# Substitutions in an antibody against a head-tail adaptor protein

The target was the head-tail adaptor protein from Lactobacillales: MYAPQKLKAQSKAQVEDGIGGFNESWRDYKSFDGYIDLLQGSDLTNAQNAFIEESTHVLIIPQYQAGITDDMRILDESNRWYEITYADDPVNIQHHNELYLKFGGVLDG

The starting antibody Fv, numbered sequentially along each chain: VH: QITLKESGPTLVKPTQTLTLTCTFSGFSLTTLGYGVSWIRQPPGKALEWLALIVWNDEKVNNPSLKSRLTVTKDTSKNQVVLTMTNMDPVDTATYYCAREFRSGAFDYWGQGTLVTVSS VL: DIQMTQSPSSLSTSVGDRVTITCRASQGISSNLAWYQQKPGKAPKLLIYEASKLYSGVASRFSGSGSGTDFTFTISSLQPEDVATYFCQQDYTSFLTFGQGTKLEIK

Predicted structure:
């Protein structure tokens, strides 16, 4: 079992561009430990949610984090980012988070 | 300018239900990433977190008190409301509302309101 | 339930001294820790978040360090206005908990 990764959930914010308009930018929302794994064929074959079918990875956050939604993204320590395709609270008991992710690329820094 | 202010009764009898309102300005709970918590402090004692409500209406209650607590928001009024049932003298405390800005840290707090529970 | 234990519970020291306060978590919390200052009759004020990041507008004499279970808060040179109670808070999970506080006084 690998050690957990240090991860961030980021949300969009509008930032003034200095000329009377706005740019969208990402800001940090929450930092946490989690496990990102590749989705296997069996996981995708059994999926009944179209967003899960578009996913490349799953993220398990062992310690429940409120407020993470599918309009956020996940960033790791290597500047890899992932789109959240589906955010789940398994059994709806606030025990842990299960996030389905689609790999988006590497940020230039 | 970001501000929060607690309002509600300052004296409550045992067994009654406490309702406190947090009115805030300078931010909105419709904005991605913001949350408001209720936190209390008995006189001379440690802070105790009570409940959180976040921008997406997700709610988290302190497990030791969760059957007694209800938190709601009215985003049109920039208000969060705490309801706490079956008050007891041990619940006498200063009650704060505070904004969570990220990673569960609270950067803006109300001034607090002392609620005394006695006969 | 993640318990936060501060040490010492109180201390008294002189202006200009280095002050060190510790906070221990009952389990690993990564760097998910904040430090607050509370003066009598006032609401808490955020000083440090994510264990070591200085909040905007906070004096540079305040600092924090640590990860995992053991965390340290430091005032490099105590000033008279630093008389207060200081406490830590974990946010490793959304079920938040606070340390019980350290009362700081000047001799």
């Amino acid at each position: 079992m690998y050690a957990p990764q240090k991860l961030k959930a980021q949300s969009k914010a509008q930032v003034e561009d200095g000329i009377g308009g706005f740019n969208e930018s990402w800001r940090d929302y929450k930092s946490f430990d989690g496990y990102i794994d590749l989705l296997q064929g069996s996981d995708l074959t059994n999926a009944q949610n179209a967003f899960i079918e578009e996913s490349t990875h799953v993220l398990i956050i062992p310690q429940y984090q409120a407020g993470i939604t599918d309009d956020m993204r996940i960033l790791d320590e290597s500047n890899r980012w992932y789109e959240i395709t589906y955010a789940d609270d398994p059994v709806n008991i606030q025990h842990h988070n299960e996030l389905y992710l689609k790999f988006g690329g590497v940020l230039d820094g | 300018q970001i501000t929060l202010k607690e309002s509600g009764p300052t004296l409550v009898k045992p067994t009654q239900t406490l309702t406190l309102t947090c009115t805030f300005s300078g931010f909105s709970l419709t904005t991605l990433g913001y949350g408001v918590s209720w936190i209390r402090q008995p006189p001379g004692k440690a802070l105790e977190w009570l409940a959180l409500i976040v921008w997406n209406d997700e709610k988290v209650n302190n497990p030791s008190l969760k059957s007694r607590l209800t938190v709601t928001k009215d985003t049109s009024k920039n208000q969060v409301v705490l309801t706490m049932t079956n008050m007891d003298p041990v619940d006498t405390a200063t009650y704060y509302c505070a904004r969570e800005f990220r990673s569960g840290a609270f950067d803006y707090w109300g001034q607090g309101t002392l609620v005394t529970v006695s006969s | 339930d993640i318990q936060m234990t501060q040490s010492p519970s109180s201390l008294s020291t002189s202006v200009g001294d280095r002050v060190t306060i510790t906070c221990r978590a009952s389990q690993g919390i990564s760097s998910n820790l904040a430090w607050y200052q509370q003066k009598p009759g006032k609401a808490p004020k955020l000083l440090i978040y994510e264990a070591s990041k200085l909040y905007s507008g906070v004096a540079s004499r305040f600092s924090g360090s640590g990860s995992g279970t053991d965390f340290t808060f430091t005032i490099s040179s105590l000033q008279p206005e630093d008389v207060a109670t200081y406490f830590c808070q974990q946010d490793y999970t959304s079920f938040l908990t606070f340390g019980q506080g350290t009362k700081l006084e000047i001799k």

All structures and effects on binding described here were computed rather than measured.

## 1. Heavy Tyr34Val + heavy Ser103Asn

Heavy Tyr34 had no consistent target contact, while heavy Ser103 hydrogen-bonded to the backbone of target Tyr29 and Ser31. For this variant, binding was predicted to be better, and it became the baseline.

Asn103 kept those bonds and also rested against target Lys30, while Val34 remained uninvolved. The added packing may have helped, though neither substitution was tested alone.

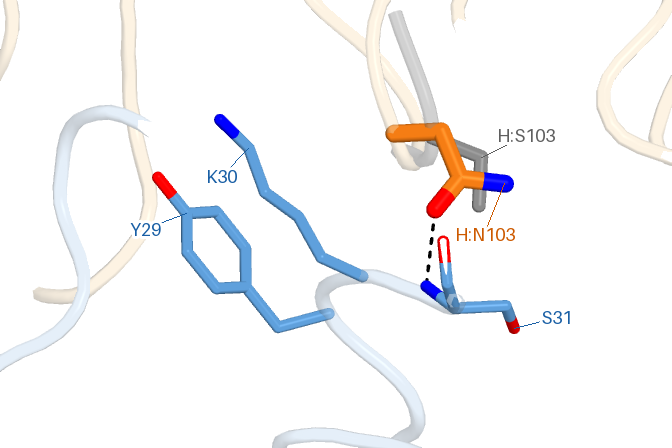
Heavy Ser103Asn beside target Tyr29, Lys30 and Ser31, with the old side chain gray, the new one orange and the target's residues blue. Only one of the repeated predictions is pictured each time, with dashes for its possible hydrogen bonds; only those that persist from model to model count as bonds in the text.

## 2. Heavy Trp55Phe + light Leu96Tyr

Heavy Trp55 lay against target Thr69 and Met72; light Leu96 had no regular partner on the target. The computed call was better, and both substitutions were carried forward.

Phe55 retained that packing and added target Gly67, while Tyr96 only grazed target Lys30. The smaller aromatic ring at heavy 55 perhaps fitted this target loop more closely.

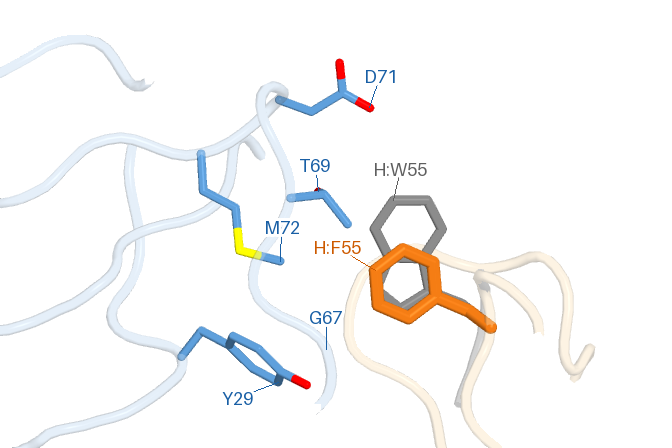
Heavy Trp55Phe with target Gly67, Thr69, Asp71 and Met72.

## 3. Heavy Asn56Gln + light Ser94Ala

Heavy Asn56 touched target Thr69. Light Ser94 hydrogen-bonded to target Lys30 and the backbone of Tyr64 and Ala66. The substitutions rendered the antibody far less potent in predicted binding and were dropped.

Gln56 still touched Thr69. Ala94, lacking a hydroxyl, kept the main-chain bond to Tyr64 but lost the others, and light Phe95 parted from target Tyr64. Poorer seating of this light-chain loop probably contributed.

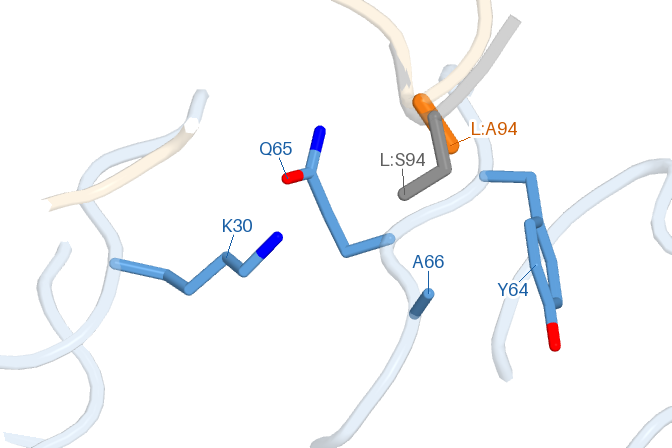
Light Ser94Ala with target Lys30, Tyr64, Gln65 and Ala66.

## 4. Heavy Phe55Trp + light Ser94Thr

Heavy Phe55 covered target Gly67, Thr69 and Met72, and light Ser94 bonded to target Lys30, Tyr64 and Ala66. With these substitutions, the modelled hold on the target loosened greatly, so the baseline stood.

Trp55 gave up Gly67, but Thr94 preserved serine's hydrogen bonds. The larger ring or threonine's branched side chain may have fitted awkwardly; the contacts did not explain so large a decline.

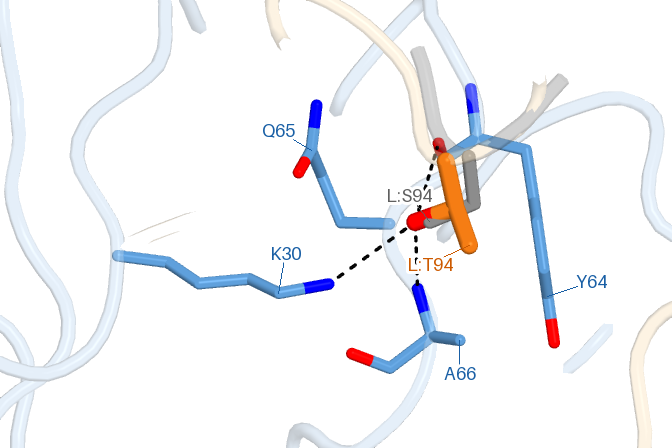
Light Ser94Thr beside target Lys30, Tyr64, Gln65 and Ala66.

## 5. Heavy Val34Tyr + light Phe95Leu

Heavy Val34 made no lasting target contact, whereas light Phe95 leaned on target Tyr64. The substitutions undermined the predicted interaction and were not kept.

Neither new residue engaged the target consistently. Leucine is hydrophobic but lacks phenylalanine's reach and flat face, making lost aromatic packing a plausible cause. An indirect effect from heavy 34 remained possible.

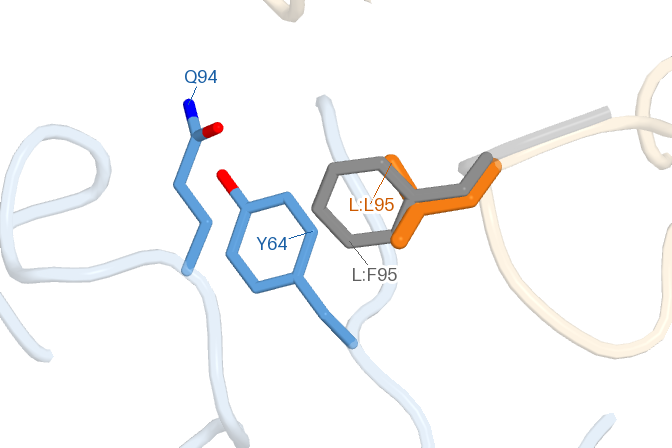
Light Phe95Leu with target Tyr64 and Gln94.

## 6. Heavy Asn56Tyr + heavy Glu58Val

Heavy Asn56 sat against target Thr69. Heavy Glu58 touched target Ala66 and hydrogen-bonded to Tyr64 and the Gly67 backbone. This variant was predicted to bind far worse, leaving the baseline in place.

The antibody could not be placed reliably, so its new contacts were unknown. Valine cannot supply glutamate's side-chain hydrogen bonds, a likely cost, although the bulky Tyr56 could also have interfered.

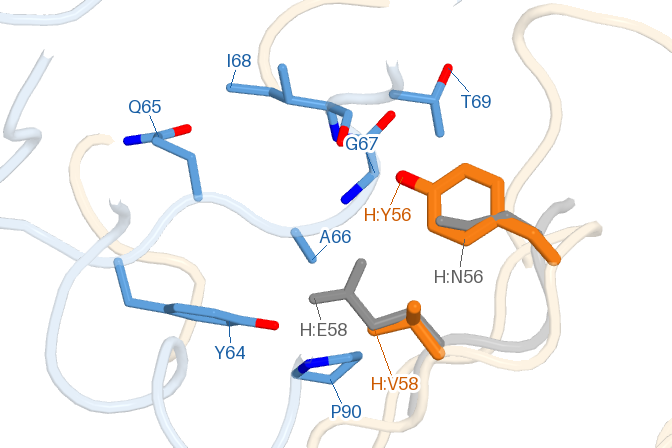
Heavy Asn56Tyr + heavy Glu58Val laid onto the earlier design's pose, near target Tyr64, Ala66, Gly67 and Thr69.

## 7. Heavy Asn103Gln + light Tyr92His

Heavy Asn103 ran along the target strand from Tyr29 to Ser31. Light Tyr92 hydrogen-bonded to target Asp33 and Gln65 and lay against Asp33 and Gln63. The predicted verdict was worse, and the pair was discarded.

Gln103 maintained the strand contacts, but His92 lost Asp33, and light Asn32 lost its bond to the target Ser31 backbone. Histidine was probably too short to stand in for tyrosine's hydroxyl.

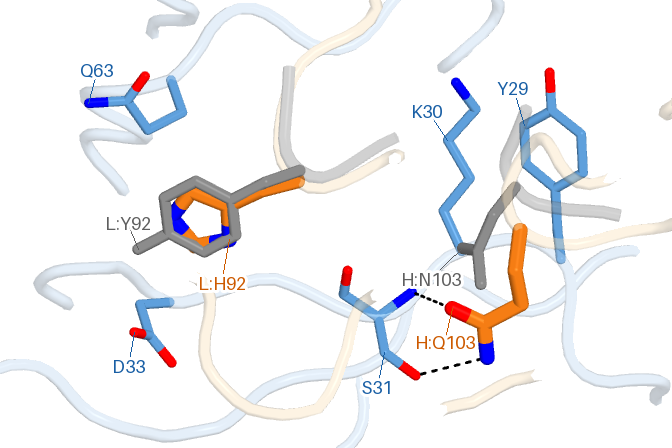
Heavy Asn103Gln + light Tyr92His with target Tyr29, Lys30, Ser31, Asp33 and Gln63.

## 8. Heavy Arg102Tyr + light Ser31Asp

Heavy Arg102 only brushed target Asp28 and Tyr29, and light Ser31 had no stable target contact. The substitutions made the antibody a more potent binder in the prediction, giving a new baseline.

Tyr102 settled against Asp28 and Tyr29 and hydrogen-bonded to target Ser31. Light Asp31 formed a salt bridge with target Lys6, which also gained a hydrogen bond from light Asn32. Ring packing and charge pairing could each have contributed.

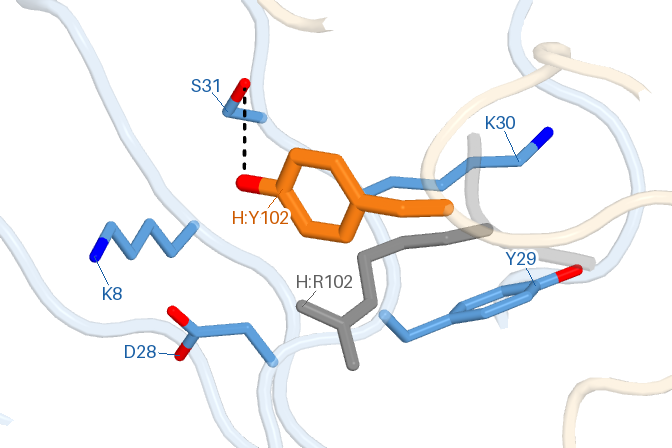
Heavy Arg102Tyr with target Asp28, Tyr29, Lys30 and Ser31.

## 9. Heavy Val60Gln + light Asp31Ser

Heavy Val60 skimmed target Tyr64, Ala66 and Gln94, while light Asp31 paired with target Lys6. With this pair, the predicted grip loosened, and the baseline was retained.

Gln60 rested on Ala66, but the salt bridge disappeared, along with light Asn32's bond to Lys6 and the bonds from heavy Tyr102 and Asn103 to the target Ser31 side chain. This suggested that the negative charge supported a wider polar network, though Gln60 may have shared responsibility.

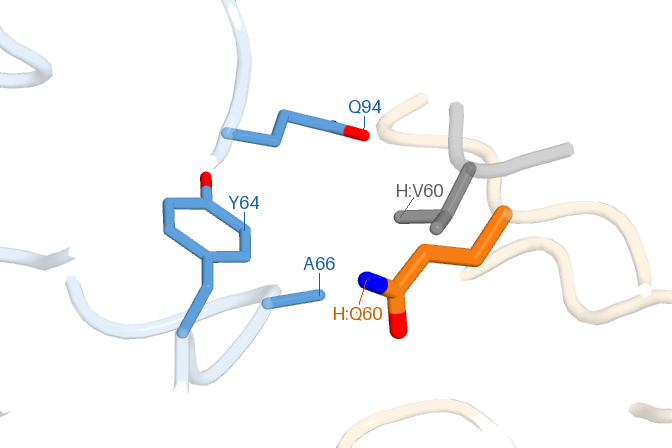
Heavy Val60Gln with target Tyr64, Ala66 and Gln94.

## 10. Light Ser30Met + light Ser94Thr

Light Ser30 hydrogen-bonded to target Lys6, and light Ser94 to target Lys30, Tyr64 and Ala66. Owing to these substitutions, the modelled interaction was weakened, and neither was adopted.

Met30 traded its hydrogen bond for packing against target Lys6, Phe32 and Asp33, and Thr94 this time missed Lys30. Light Asn32 also lost its bond to Lys6. The extra nonpolar contact apparently did not repay the polar losses.

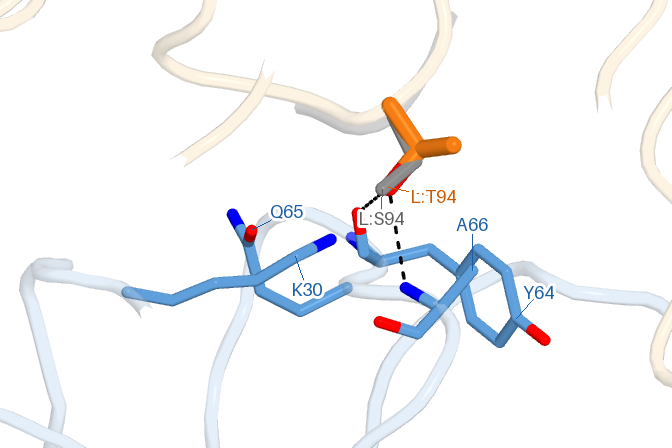
Light Ser94Thr among target Lys30, Tyr64, Gln65 and Ala66.

## 11. Heavy Tyr102Trp + light Phe95Val

Heavy Tyr102 engaged target Asp28, Tyr29 and Ser31, and light Phe95 met target Tyr64. For this variant, computed binding was far worse, so the baseline stayed.

Trp102 reached target Arg27 but lost the Ser31 hydrogen bond, while Val95 fell away from Tyr64. Heavy Leu32 and Phe55 also lost target Asp71 and Met72, respectively. Enlarging one ring while removing another may have unsettled the broader fit.

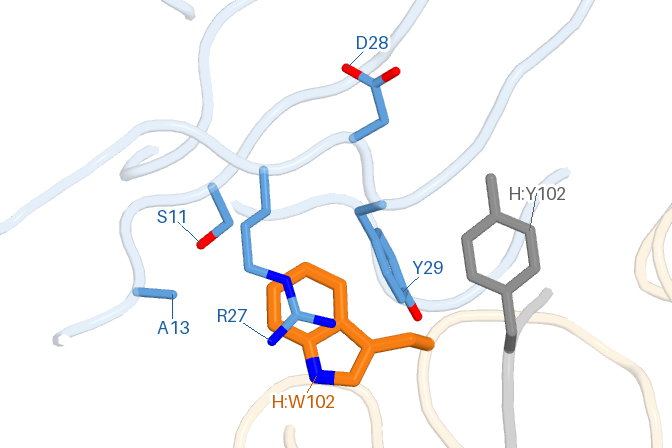
Heavy Tyr102Trp near target Arg27, Asp28 and Tyr29, with the old binder laid onto the new pose.

## 12. Heavy Asn56Ser + light Thr93Ser

Heavy Asn56 contacted target Thr69, and light Thr93 contacted target Gln63. The computed call was no appreciable difference, and the baseline was unchanged.

Ser56 only just reached Thr69, while Ser93 still met Gln63. Both positions seemed to tolerate a smaller polar side chain.

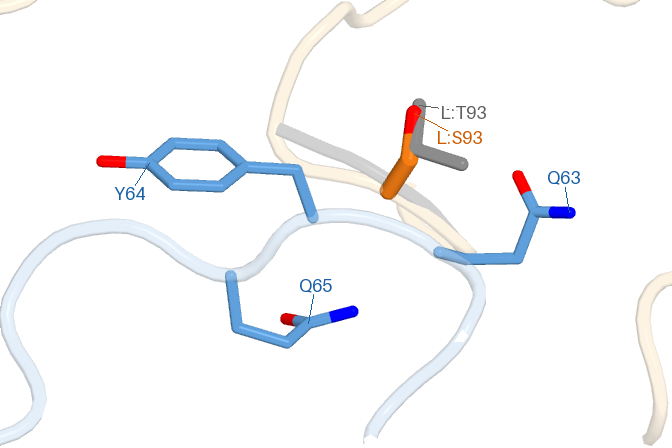
Light Thr93Ser with target Gln63, Tyr64 and Gln65.

## 13. Light Ser30Gln + light Thr93His

Light Ser30 bonded to target Lys6, and light Thr93 lay beside target Gln63. The substitutions rendered predicted binding less potent and were set aside.

Gln30 bonded to target Asp33 instead, while His93 kept Gln63. The bonds from light Asn32 to target Lys6 and from heavy Tyr102 to target Ser31 vanished. As with methionine, a longer side chain at light 30 may have disturbed this network.

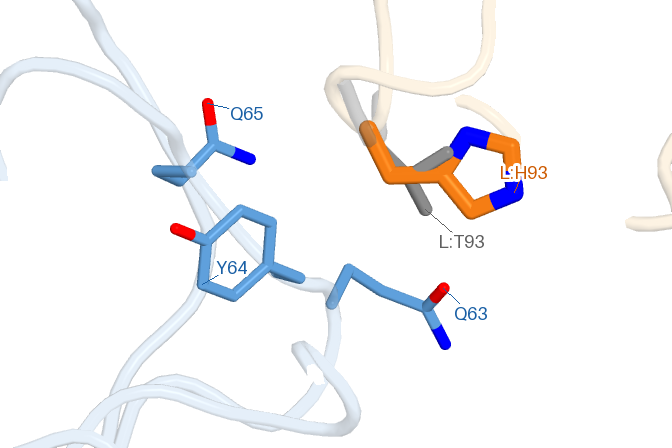
Light Thr93His beside target Gln63, Tyr64 and Gln65.

## 14. Heavy Glu58Val + light Tyr92Leu

Heavy Glu58 hydrogen-bonded to target Tyr64 and Gly67, and light Tyr92 to target Asp33 and Gln65. With these substitutions, the expected hold slackened sharply, and the baseline remained.

No dependable binding arrangement emerged. Both replacements lack side-chain hydrogen-bonding groups, and the recurrence of this result with Glu58Val pointed toward the glutamate without isolating it.

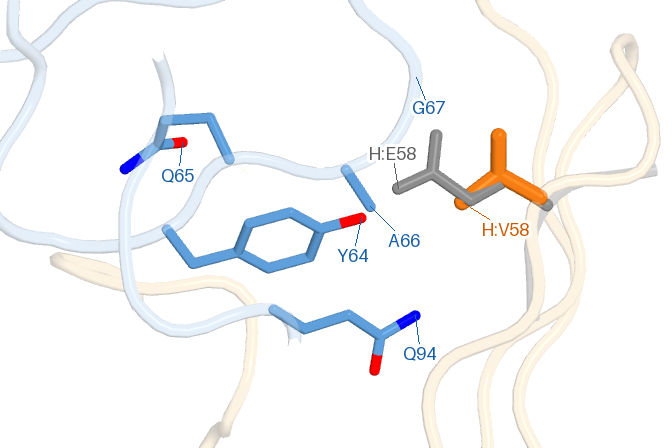
Heavy Glu58Val with target Tyr64, Ala66, Gly67 and Gln94.

## 15. Heavy Leu32Glu + light Ser94Lys

Heavy Leu32 nestled against target Ser11, Asp71 and Met72; light Ser94 bonded to target Lys30, Tyr64 and Ala66. The predicted strength of the interaction was essentially undisturbed, and the baseline was kept.

Glu32 gained hydrogen bonds to target Arg27 and Thr69 but approached the like-charged Asp71. Lys94 exchanged serine's bonds for a bond to the target Gln94 backbone, and light Phe95 lost target Tyr64. Gains may have balanced losses in a rearranged interface.

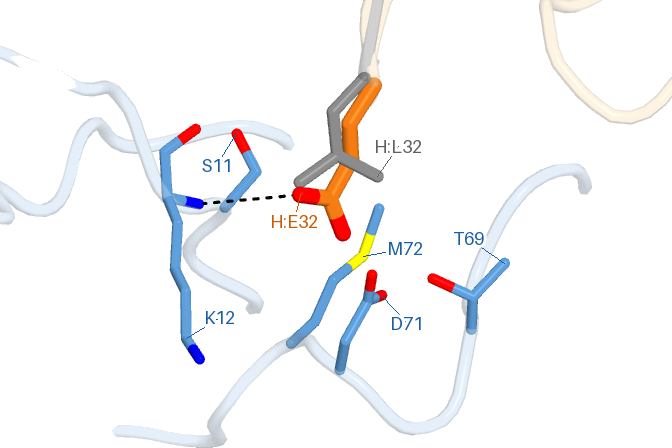
Heavy Leu32Glu with target Ser11, Thr69, Asp71 and Met72.

## The resulting design

Variant 8 was the best overall, with far better predicted binding than the start and a moderately confident modelled interface. It carried heavy Tyr34Val + Trp55Phe + Arg102Tyr + Ser103Asn and light Ser31Asp + Leu96Tyr.

Its sequence: VH: QITLKESGPTLVKPTQTLTLTCTFSGFSLTTLGVGVSWIRQPPGKALEWLALIVFNDEKVNNPSLKSRLTVTKDTSKNQVVLTMTNMDPVDTATYYCAREFYNGAFDYWGQGTLVTVSS VL: DIQMTQSPSSLSTSVGDRVTITCRASQGISDNLAWYQQKPGKAPKLLIYEASKLYSGVASRFSGSGSGTDFTFTISSLQPEDVATYFCQQDYTSFYTFGQGTKLEIK

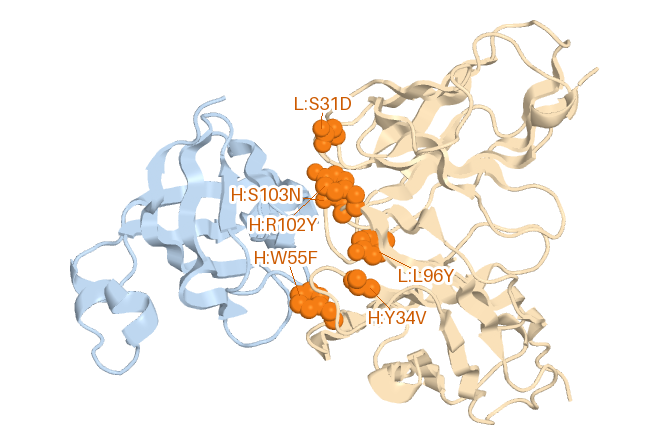
The whole final complex, with the target pale blue, the binder pale orange and side chains differing from the start as orange spheres.

## What the predictions favored

Because substitutions came in pairs, each preference was an inference. Along the target strand from Asp28 to Asp33, the predictions favored side chains that both pack and hydrogen-bond: heavy Tyr102, heavy Asn103 and light Tyr92. At target Lys6, they favored an acidic light 31 flanked by the short, polar Ser30 and Asn32.

Across the target loop from Gln63 to Met72, they favored a hydrogen-bonding glutamate at heavy 58, phenylalanine rings at heavy 55 and light 95, and a small serine at light 94, although lysine was tolerated there alongside heavy Glu32. Heavy 56 and light 93 accepted serine.

The predictions argued against valine at heavy 58, tryptophan at heavy 55 or 102, longer side chains at light 30, alanine or threonine at light 94, and removing the charge at light 31, the tyrosine at light 92 or the ring at light 95.